Side-chain preferences of a minibinder against a dihydrodipicolinate synthase family protein

A tryptophan on a surface helix marked the site studied here, on a dihydrodipicolinate synthase family protein from Acidobacteriota. It lay in a patch of tyrosine, isoleucine and alanine side chains, accompanied by charged residues, many of them acidic. An 82-residue helical minibinder met this patch with its third helix. Each round applied substitutions to the best design so far, termed the reference. All structures and effects on binding were computed, and none was measured.

Target sequence: MSPAMKLQGILPPIATPFDHDGELYKAKLKHNVEKWNVASLAGYVVGGSTGESVMLTTEEKLTLWGWVAEYAASGKLLVAGTGVESVRETVWLTNQAAGIGYQAALVVTPHYYRNLLERGEAQALYFRAVADQSRIPVVIYNFPQATGVDVPAEIIVELSEHPNIIGIKESSGNVDKVARMAREAKPGFQVLVGSAPVLLPSLAAGATGAILAYANAAPYSTIIIWEAHRARESEAALDWQERITPAARLVTTKYDIPGLKYAMDLNGYYGGPCRLPLAPPTAEAKREIEAAFQDLKG

Starting binder sequence: MKKEIEEIIKRAEEAIEEMKLSDEEKRELLRKFRRMVEKYNKEIEKAAKKGDGKAVRRVMISMKFDLLYVLYRFEAFLHQQQ

Computed backbone of the complex, before any changes:
Amino acid sequence: MSPAMKLQGILPPIATPFDHDGELYKAKLKHNVEKWNVASLAGYVVGGSTGESVMLTTEEKLTLWGWVAEYAASGKLLVAGTGVESVRETVWLTNQAAGIGYQAALVVTPHYYRNLLERGEAQALYFRAVADQSRIPVVIYNFPQATGVDVPAEIIVELSEHPNIIGIKESSGNVDKVARMAREAKPGFQVLVGSAPVLLPSLAAGATGAILAYANAAPYSTIIIWEAHRARESEAALDWQERITPAARLVTTKYDIPGLKYAMDLNGYYGGPCRLPLAPPTAEAKREIEAAFQDLKG
Amino acid sequence: MKKEIEEIIKRAEEAIEEMKLSDEEKRELLRKFRRMVEKYNKEIEKAAKKGDGKAVRRVMISMKFDLLYVLYRFEAFLHQQQ
């Protein structure tokens, strides 16, 4: 029996650095990865939603996967964001990432054909087909706010029986769903929280790790919450959760990726511009983010 | 718990000493860090004088994780200077 891949701890889904002409910014990617390497992060997700994956060509995804694999410190887990609408292309991307050295694929739900794809059985068909052909383990990525698709917990529980589906990134903020999946899924199936405002409640409900956009800009506060939780120090974990929640909401819900990239710039990472059509934050947004991150540096 | 906090303090002060900063800058950073530690020590003493062992433990745990956060930040800064 091979040991299951474990995604325990905090992983940022890394933002993609662009220069002011909109091109991939290799030197700033290296800068960011080298700074994140110092933190006790479990690893990186590359080419996810926070990485503006829908704004990237296939060639750019392959390029980013290669660069991050080069820059990541030994021991960091590498997870590739590979989900697209078709099984065929998702499998191809996943196996390209596997060939580069990525250890798992984070696969977002297909959602363009909404009438058909909002059905749990359609999602199950998709994920089984991808997992059957994937050379690396698959993590389901449920993000109803972006996709309009919310895979029911019972479908996730069924999918957990597939030997190549190892977990879910749950980004709905629904802590009761996290609890149900943690309780009912196959032992060893990993529920990863995808929303920093509910990090601690989700860990308390049985999540075993987290993939948090917020951690791009401020990884150390998320690491403190993780460590306090693992030490069973609930009051300290809650105190830190309360400290981060306003800032996390600004860069995940209110201002999204442009705000996150501004917070990254404040904290000595490179955020830089998003690709069109994502506009830069307003002066008001910048002031809010500055205030919220005043005590959340690094 | 007390030994863990002492180890975190030691590591933080060692990190400050290794930074590529002027002697004056290191002294100012060390002074600010020690003021933070002393603030917690005073809270612990106050709770202990009241015989409130649960409050002593709560303040020590809060201190531990606040100091860990600061230590991680110092270590990150030191690493950036390389």
């Amino acid at each position: 029996m091979s040991p299951a891949m474990k995604l325990q701890g905090i992983l940022p889904p890394i933002a993609t650095p662009f220069d002011h002409d909109g091109e991939l910014y290799k030197a700033k990617l290296k800068h960011n990865v080298e700074k994140w390497n110092v933190a006790s992060l479990a690893g990186y997700v590359v080419g996810g939603s926070t990485g503006e994956s829908v704004m990237l060509t296939t060639e750019e995804k392959l390029t980013l996967w290669g660069w991050v694999a080069e820059y990541a410190a030994s021991g960091k887990l590498l997870v590739a964001g590979t989900g697209v609408e078709s099984v065929r292309e998702t499998v191809w991307l996943t196996n390209q990432a596997a060939g580069i050295g990525y250890q798992a694929a984070l696969v977002v739900t297909p959602h363009y054909y909404r009438n058909l794809l909002e059905r749990g059985e359609a999602q199950a068909l998709y994920f089984r087909a991808v997992a059957d052909q994937s050379r690396i383990p698959v993590v389901i990525y449920n993000f109803p706010q972006a996709t309009g698709v919310d895979v029911p917990a019972e479908i996730i529980v069924e999918l957990s029986e597939h030997p190549n589906i190892i977990g879910i990134k749950e980004s709905s903020g629904n802590v009761d769903k996290v609890a149900r999946m943690a309780r009912e899924a196959k032992p060893g199936f990993q529920v990863l929280v995808g929303s920093a405002p509910v990090l601690l409640p989700s860990l308390a409900a049985g999540a075993t790790g987290a993939i948090l956009a917020y951690a791009n800009a401020a990884p150390y506060s998320t690491i403190i919450i993780w460590e306090a939780h693992r030490a069973r120090e609930s009051e300290a974990a809650l105190d830190w959760q309360e400290r981060i929640t306003p800032a996390a909401r600004l860069v995940t819900t209110k201002y999204d990726i442009p705000g996150l990239k501004y917070a990254m710039d404040l904290n000595g990472y490179y955020g830089g511009p998003c690709r069109l059509p994502l506009a830069p934050p307003t002066a008001e947004a910048k002031r809010e983010i500055e205030a919220a991150f005043q005590d959340l540096k690094g | 718990m007390k030994k863990e906090i002492e180890e975190i303090i030691k590591r933080a002060e060692e990190a400050i000493e290794e930074m590529k900063l002027s002697d004056e800058e290191k002294r100012e950073l060390l002074r600010k860090f020690r003021r933070m530690v002393e603030k917690y020590n005073k809270e612990i003493e106050k709770a202990a004088k009241k015989g409130d062992g649960k409050a002593v433990r709560r303040v020590m745990i809060s201190m531990k994780f606040d100091l860990l956060y600061v230590l991680y930040r110092f270590e990150a800064f030191l690493h950036q200077q390389q």

The first round combined p.Tyr69Glu and p.His79Leu. Binder Tyr69 had rested against target Tyr220, Ser221, Ile224 and Trp240 and hydrogen-bonded to the backbone of Lys297, while His79 had touched target Val38. The variant ranked far worse than the starting design and was discarded. Leu79 still met Val38, but Glu69 lost the Ser221 contact and the hydrogen bond. Placing a carboxylate among largely nonpolar side chains was probably costly, although the two substitutions were not tested apart.

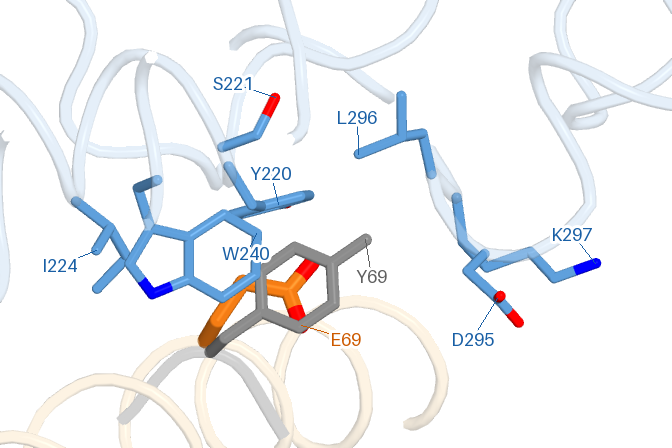
Binder p.Tyr69Glu near target Tyr220, Ile224, Trp240 and Lys297, with the old side chain gray, the new one orange and target residues blue. Throughout, dashed lines are the polar contacts of just the one model drawn; the description keeps to bonds found in a majority of the models.

In the second round, p.Lys3Glu altered a first-helix residue with no stable target contact, and p.Ala76Gly altered one that lay against target Tyr220. The pair scored above the reference and replaced it. Glu3 stayed off the interface, and Gly76 only grazed target Val38 and Tyr220. Removing a methyl group may have let the helix settle differently, but the contacts did not explain the gain.

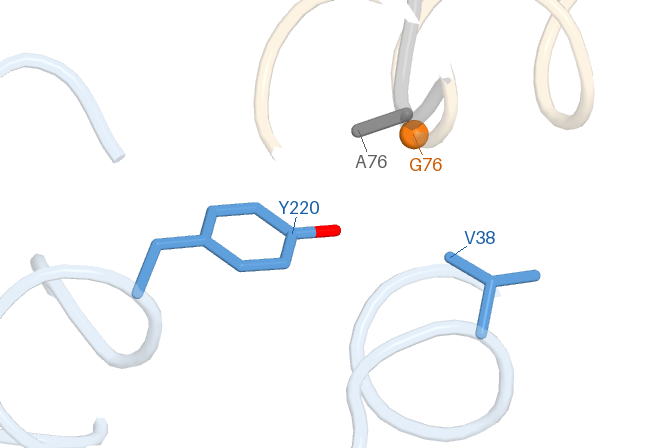
Binder p.Ala76Gly beside target Val38 and Tyr220.

The third round introduced p.Glu18Arg, p.Tyr40Phe and p.His79Lys. Of the original residues, only His79 had consistently touched the target, at Val38. Computed binding went up, and all three substitutions were carried forward. Lys79 kept the Val38 contact, binder Tyr72 now also reached target Ile223, and Arg18 and Phe40 remained outside the interface. Lysine can lay its methylene chain against a valine while leaving its charge in water, though no single substitution could be credited.

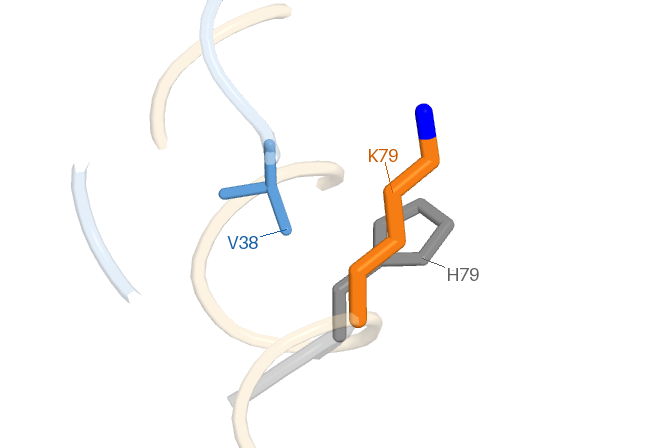
Binder p.His79Lys next to target Val38.

Round four paired p.Phe65Leu with p.Gln80Met. Binder Phe65 had covered target Ile224, Glu227, Ala228, Glu233 and Ala236, and in the current reference Gln80 touched target Val38 and hydrogen-bonded to target Lys35. This design was inferior by the score. Leu65 exchanged the glutamates for target Ala237 and Trp240, and the salt bridge to Glu233 passed from binder Arg57 to Lys64. Met80 added a contact with target Glu34 but lost the hydrogen bond. A broad ring plausibly covered this alanine-rich surface better than leucine did.

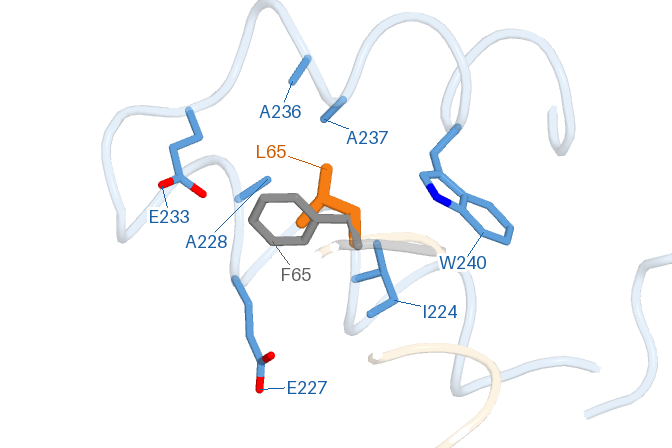
Binder p.Phe65Leu among target Ile224, Ala228, Ala236 and Trp240.

Round five made p.Arg57Lys, p.Phe65Ile and p.Gln80Leu. The old residues had supplied, respectively, the salt bridge to target Glu233, the ring over target Ile224 and Ala228, and the hydrogen bond to target Lys35. Together the changes were predicted to diminish binding. Lys57 made no lasting contact, Ile65 reached only Ala236, and Leu80 kept its neighbours without the hydrogen bond. Binder Tyr72 also lost Ile223, and binder Arg73 lost its hydrogen bond to the backbone of target Lys297. The short, branched isoleucine seemed a poor replacement for the ring, although the missing salt bridge could have contributed.

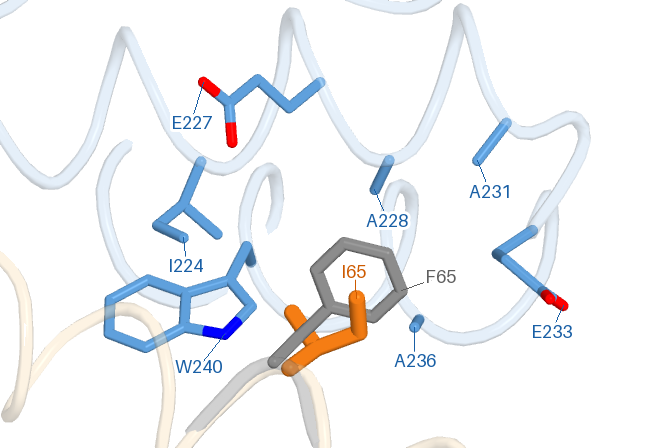
Binder p.Phe65Ile with target Ile224, Ala228, Glu233 and Ala236.

In round six, p.Phe65Met, p.Lys79Met and p.Gln80Val replaced the same ring and the residues facing target Val38 and Lys35. The variant scored below the reference. Met65 retained only target Ile224 and Ala228, Met79 stayed on Val38, and Val80 touched Lys35 without a hydrogen bond. Binder Arg73 traded its backbone bond for contact with target Gly298. Hydrophobicity alone thus appeared insufficient at binder position 65, with the caveat that other substitutions accompanied each test.

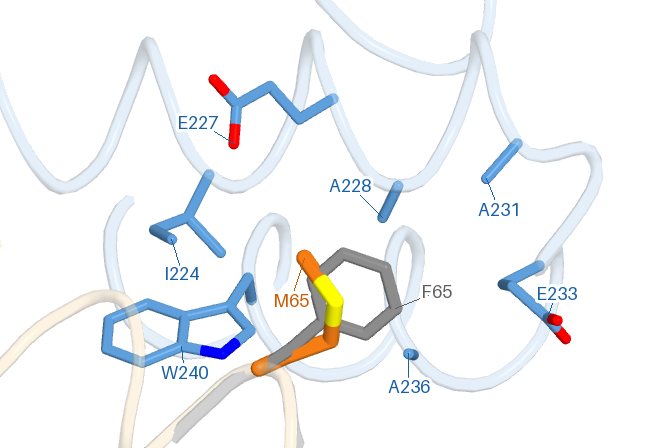
Binder p.Phe65Met facing target Ile224, Glu227, Ala228 and Ala236.

Round seven joined p.Lys49Arg, away from the interface, to p.Gln80Leu, where glutamine had engaged target Lys35 and Val38. Computed binding was essentially unchanged, and the reference was kept. Leu80 touched both residues, but the hydrogen bonds from binder positions 73 and 80 were gone. Those bonds were therefore probably dispensable, which pointed to positions 57 and 65 as the likelier sources of the loss in round five.

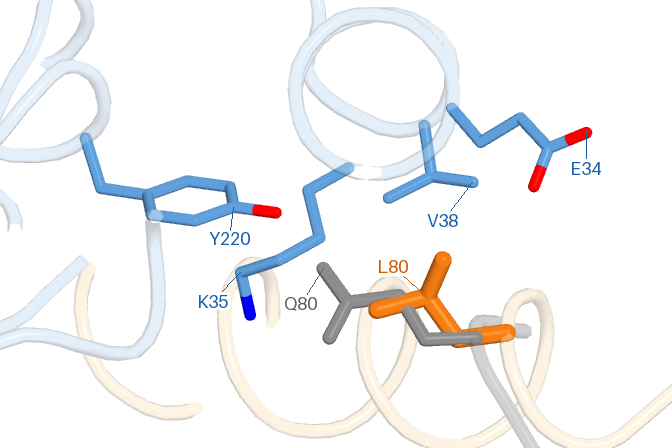
Binder p.Gln80Leu near target Glu34, Lys35 and Val38.

The eighth round comprised p.Ala12Gly, p.Asp23Glu and p.Ile61Val. Only Ile61 had a regular partner on the target, Glu233. The design ranked about level with the reference and was not adopted. Val61 preserved that contact and the other two positions still made none, suggesting that a slightly smaller branched side chain sufficed there.

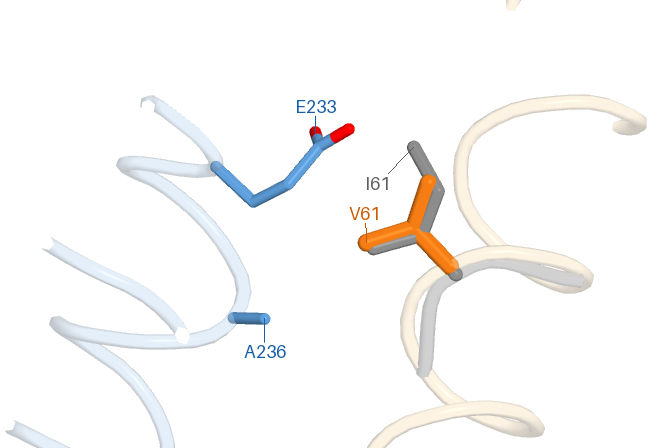
Binder p.Ile61Val beside target Glu233 and Ala236.

Round nine brought together p.Ile61Ser, p.Tyr69Ser and p.Arg73Trp. Ile61 had touched target Glu233, Tyr69 had occupied the surface around target Ile224 and Trp240, and Arg73 had lain along target Tyr220 and Lys297. The variant scored far below the reference. It could not be placed reliably on the target, so its contacts were unknown. Loss of the ring at position 69, shared with round one, was a plausible cause, but the other changes could not be excluded.

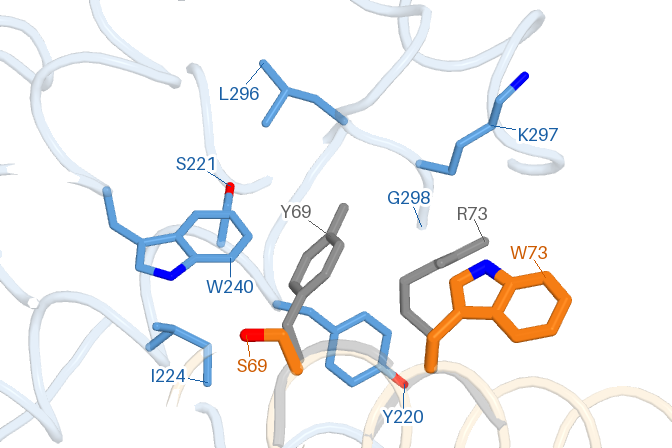
Binder p.Tyr69Ser and p.Arg73Trp, overlaid on the reference pose, with target Tyr220, Ile224, Trp240 and Lys297.

In round ten, p.Phe65Trp and p.Tyr69Phe changed the rings that shared target Ile224 and extended to Ala228 and Trp240, respectively. The score scarcely moved, and the reference stood. Trp65 kept the phenylalanine's contacts, added target Ala231 and hydrogen-bonded to Glu233, while Phe69 packed as tyrosine had but without the bond to Lys297. Binder Lys64 took over the Glu233 salt bridge from Arg57, and Ile61 lost its contact. Aromatic character seemed to matter more than the particular ring, unless a gain at one position masked a loss at the other.

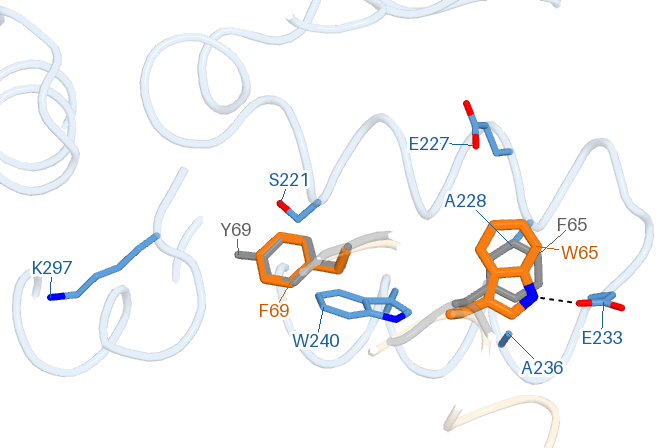
Binder p.Phe65Trp and p.Tyr69Phe with target Ala228, Glu233, Trp240 and Lys297.

The eleventh round applied p.Glu28Lys, p.Ala55Glu and p.Ser62Ala, all at positions lacking persistent target contacts. No appreciable change in binding was predicted, and none of them was retained. The new side chains also stayed clear of the target, which probably explained why even a charge reversal was tolerated.

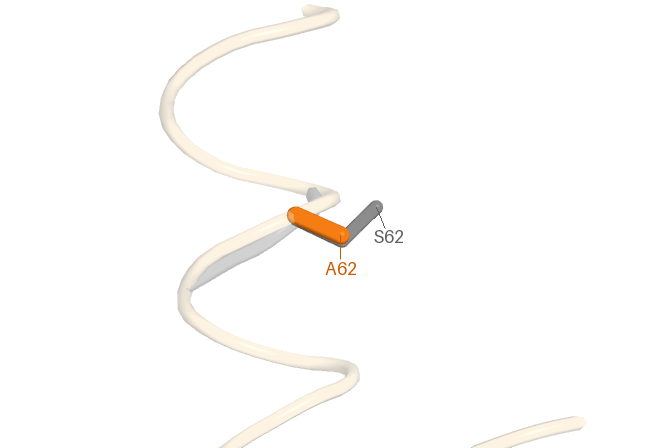
Binder p.Ser62Ala, with no target residue near enough to be drawn.

Round twelve tested p.Tyr72Met, p.Arg73Tyr and p.Lys79Glu. Binder Tyr72 had lain across target Tyr220, Ile223 and Ile224 and hydrogen-bonded to Glu227. Arg73 had bonded to the target backbone at Lys297, and Lys79 had touched target Val38. The combination ranked worse. Met72 kept the nonpolar contacts but lost Glu227, Tyr73 packed without the backbone bond, and Glu79 remained on Val38. New contacts from binder Leu68 to target Ile224 and from binder Tyr69 to the backbone of target Asp295 did not make up the difference. Losing the Glu227 bond, or making the binder more negative against an acidic site, may have been responsible.

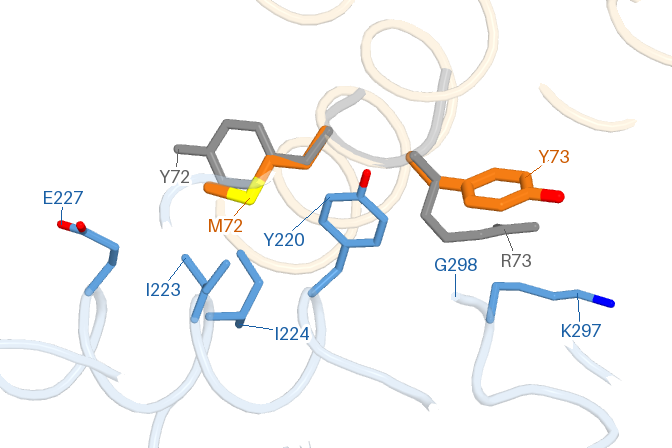
Binder p.Tyr72Met and p.Arg73Tyr near target Tyr220, Ile223, Glu227 and Lys297.

In round thirteen, p.Arg58Lys and p.Gln80Ser changed opposite ends of the interface, where Arg58 had met target Glu235 and Gln80 had met target Lys35 and Val38. The variant was comparable by the score and was set aside. Lys58 only brushed Glu235, and Ser80 had no stable partner, so these peripheral contacts apparently contributed little.

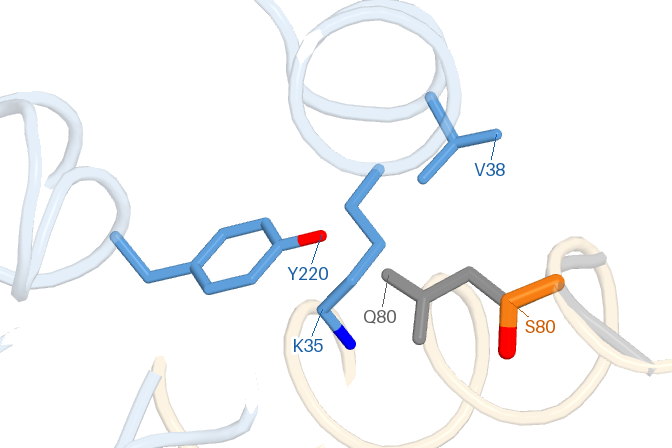
Binder p.Gln80Ser with target Lys35, Val38 and Tyr220.

Round fourteen combined p.Phe65Ser and p.Leu68Ala. Phe65 had spanned the target surface from Ile224 to Ala236, whereas Leu68 had only skimmed target Ile224 and Glu227. Computed binding went down sharply, and no dependable bound arrangement emerged. Replacing the ring with a small polar group was the likelier cause, given the other variants at position 65, although Leu68 may have supported the neighbouring side chains.

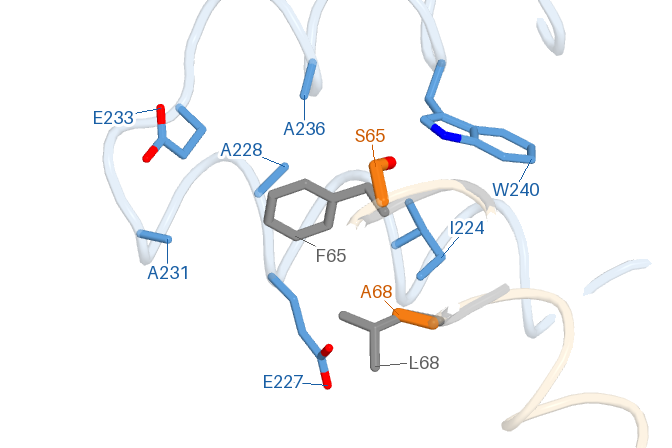
Binder p.Phe65Ser and p.Leu68Ala, overlaid on the reference pose, with target Ile224, Glu227, Ala228 and Ala236.

The best design overall was the reference established in round three, carrying p.Lys3Glu, p.Glu18Arg, p.Tyr40Phe, p.Ala76Gly and p.His79Lys. It ranked better than the starting design, and its interface was predicted with confidence.

Final binder sequence: MKEEIEEIIKRAEEAIERMKLSDEEKRELLRKFRRMVEKFNKEIEKAAKKGDGKAVRRVMISMKFDLLYVLYRFEGFLKQQQ

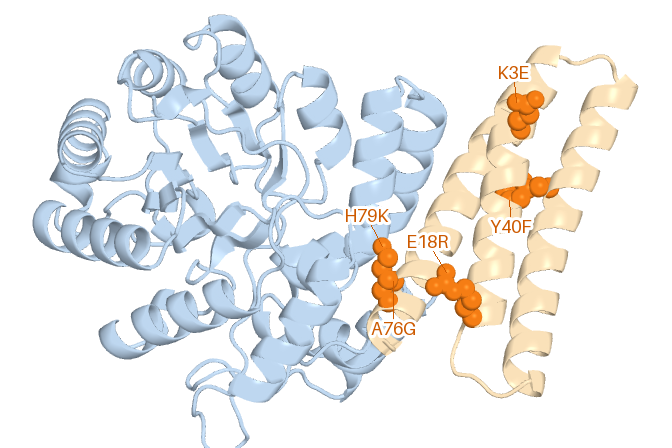
The whole final complex, with the target pale blue, the binder pale orange and side chains that differ from the start shown as orange spheres.

Taken together, the predictions favored a helix presenting aromatic side chains at binder positions 65, 69 and 72 to the target surface around Tyr220, Ile224, Ala228 and Trp240. Phe65 with Tyr69 served about as well as Trp65 with Phe69, and tyrosine at 72 offered both packing and a hydrogen bond to target Glu227. Around this core, the best design kept binder Arg57 against target Glu233, Arg73 against target Lys297, and the never-varied Asp66 against target Trp240 and Arg243. Glycine at 76 and lysine at 79 belonged to favored combinations, while positions 58 and 61 accepted conservative changes and position 80 accepted leucine or serine. The predictions disfavored designs with an aliphatic or small polar residue at 65, an acidic or small residue at 69, or the joint loss of Tyr72 and the positive charges at 73 and 79.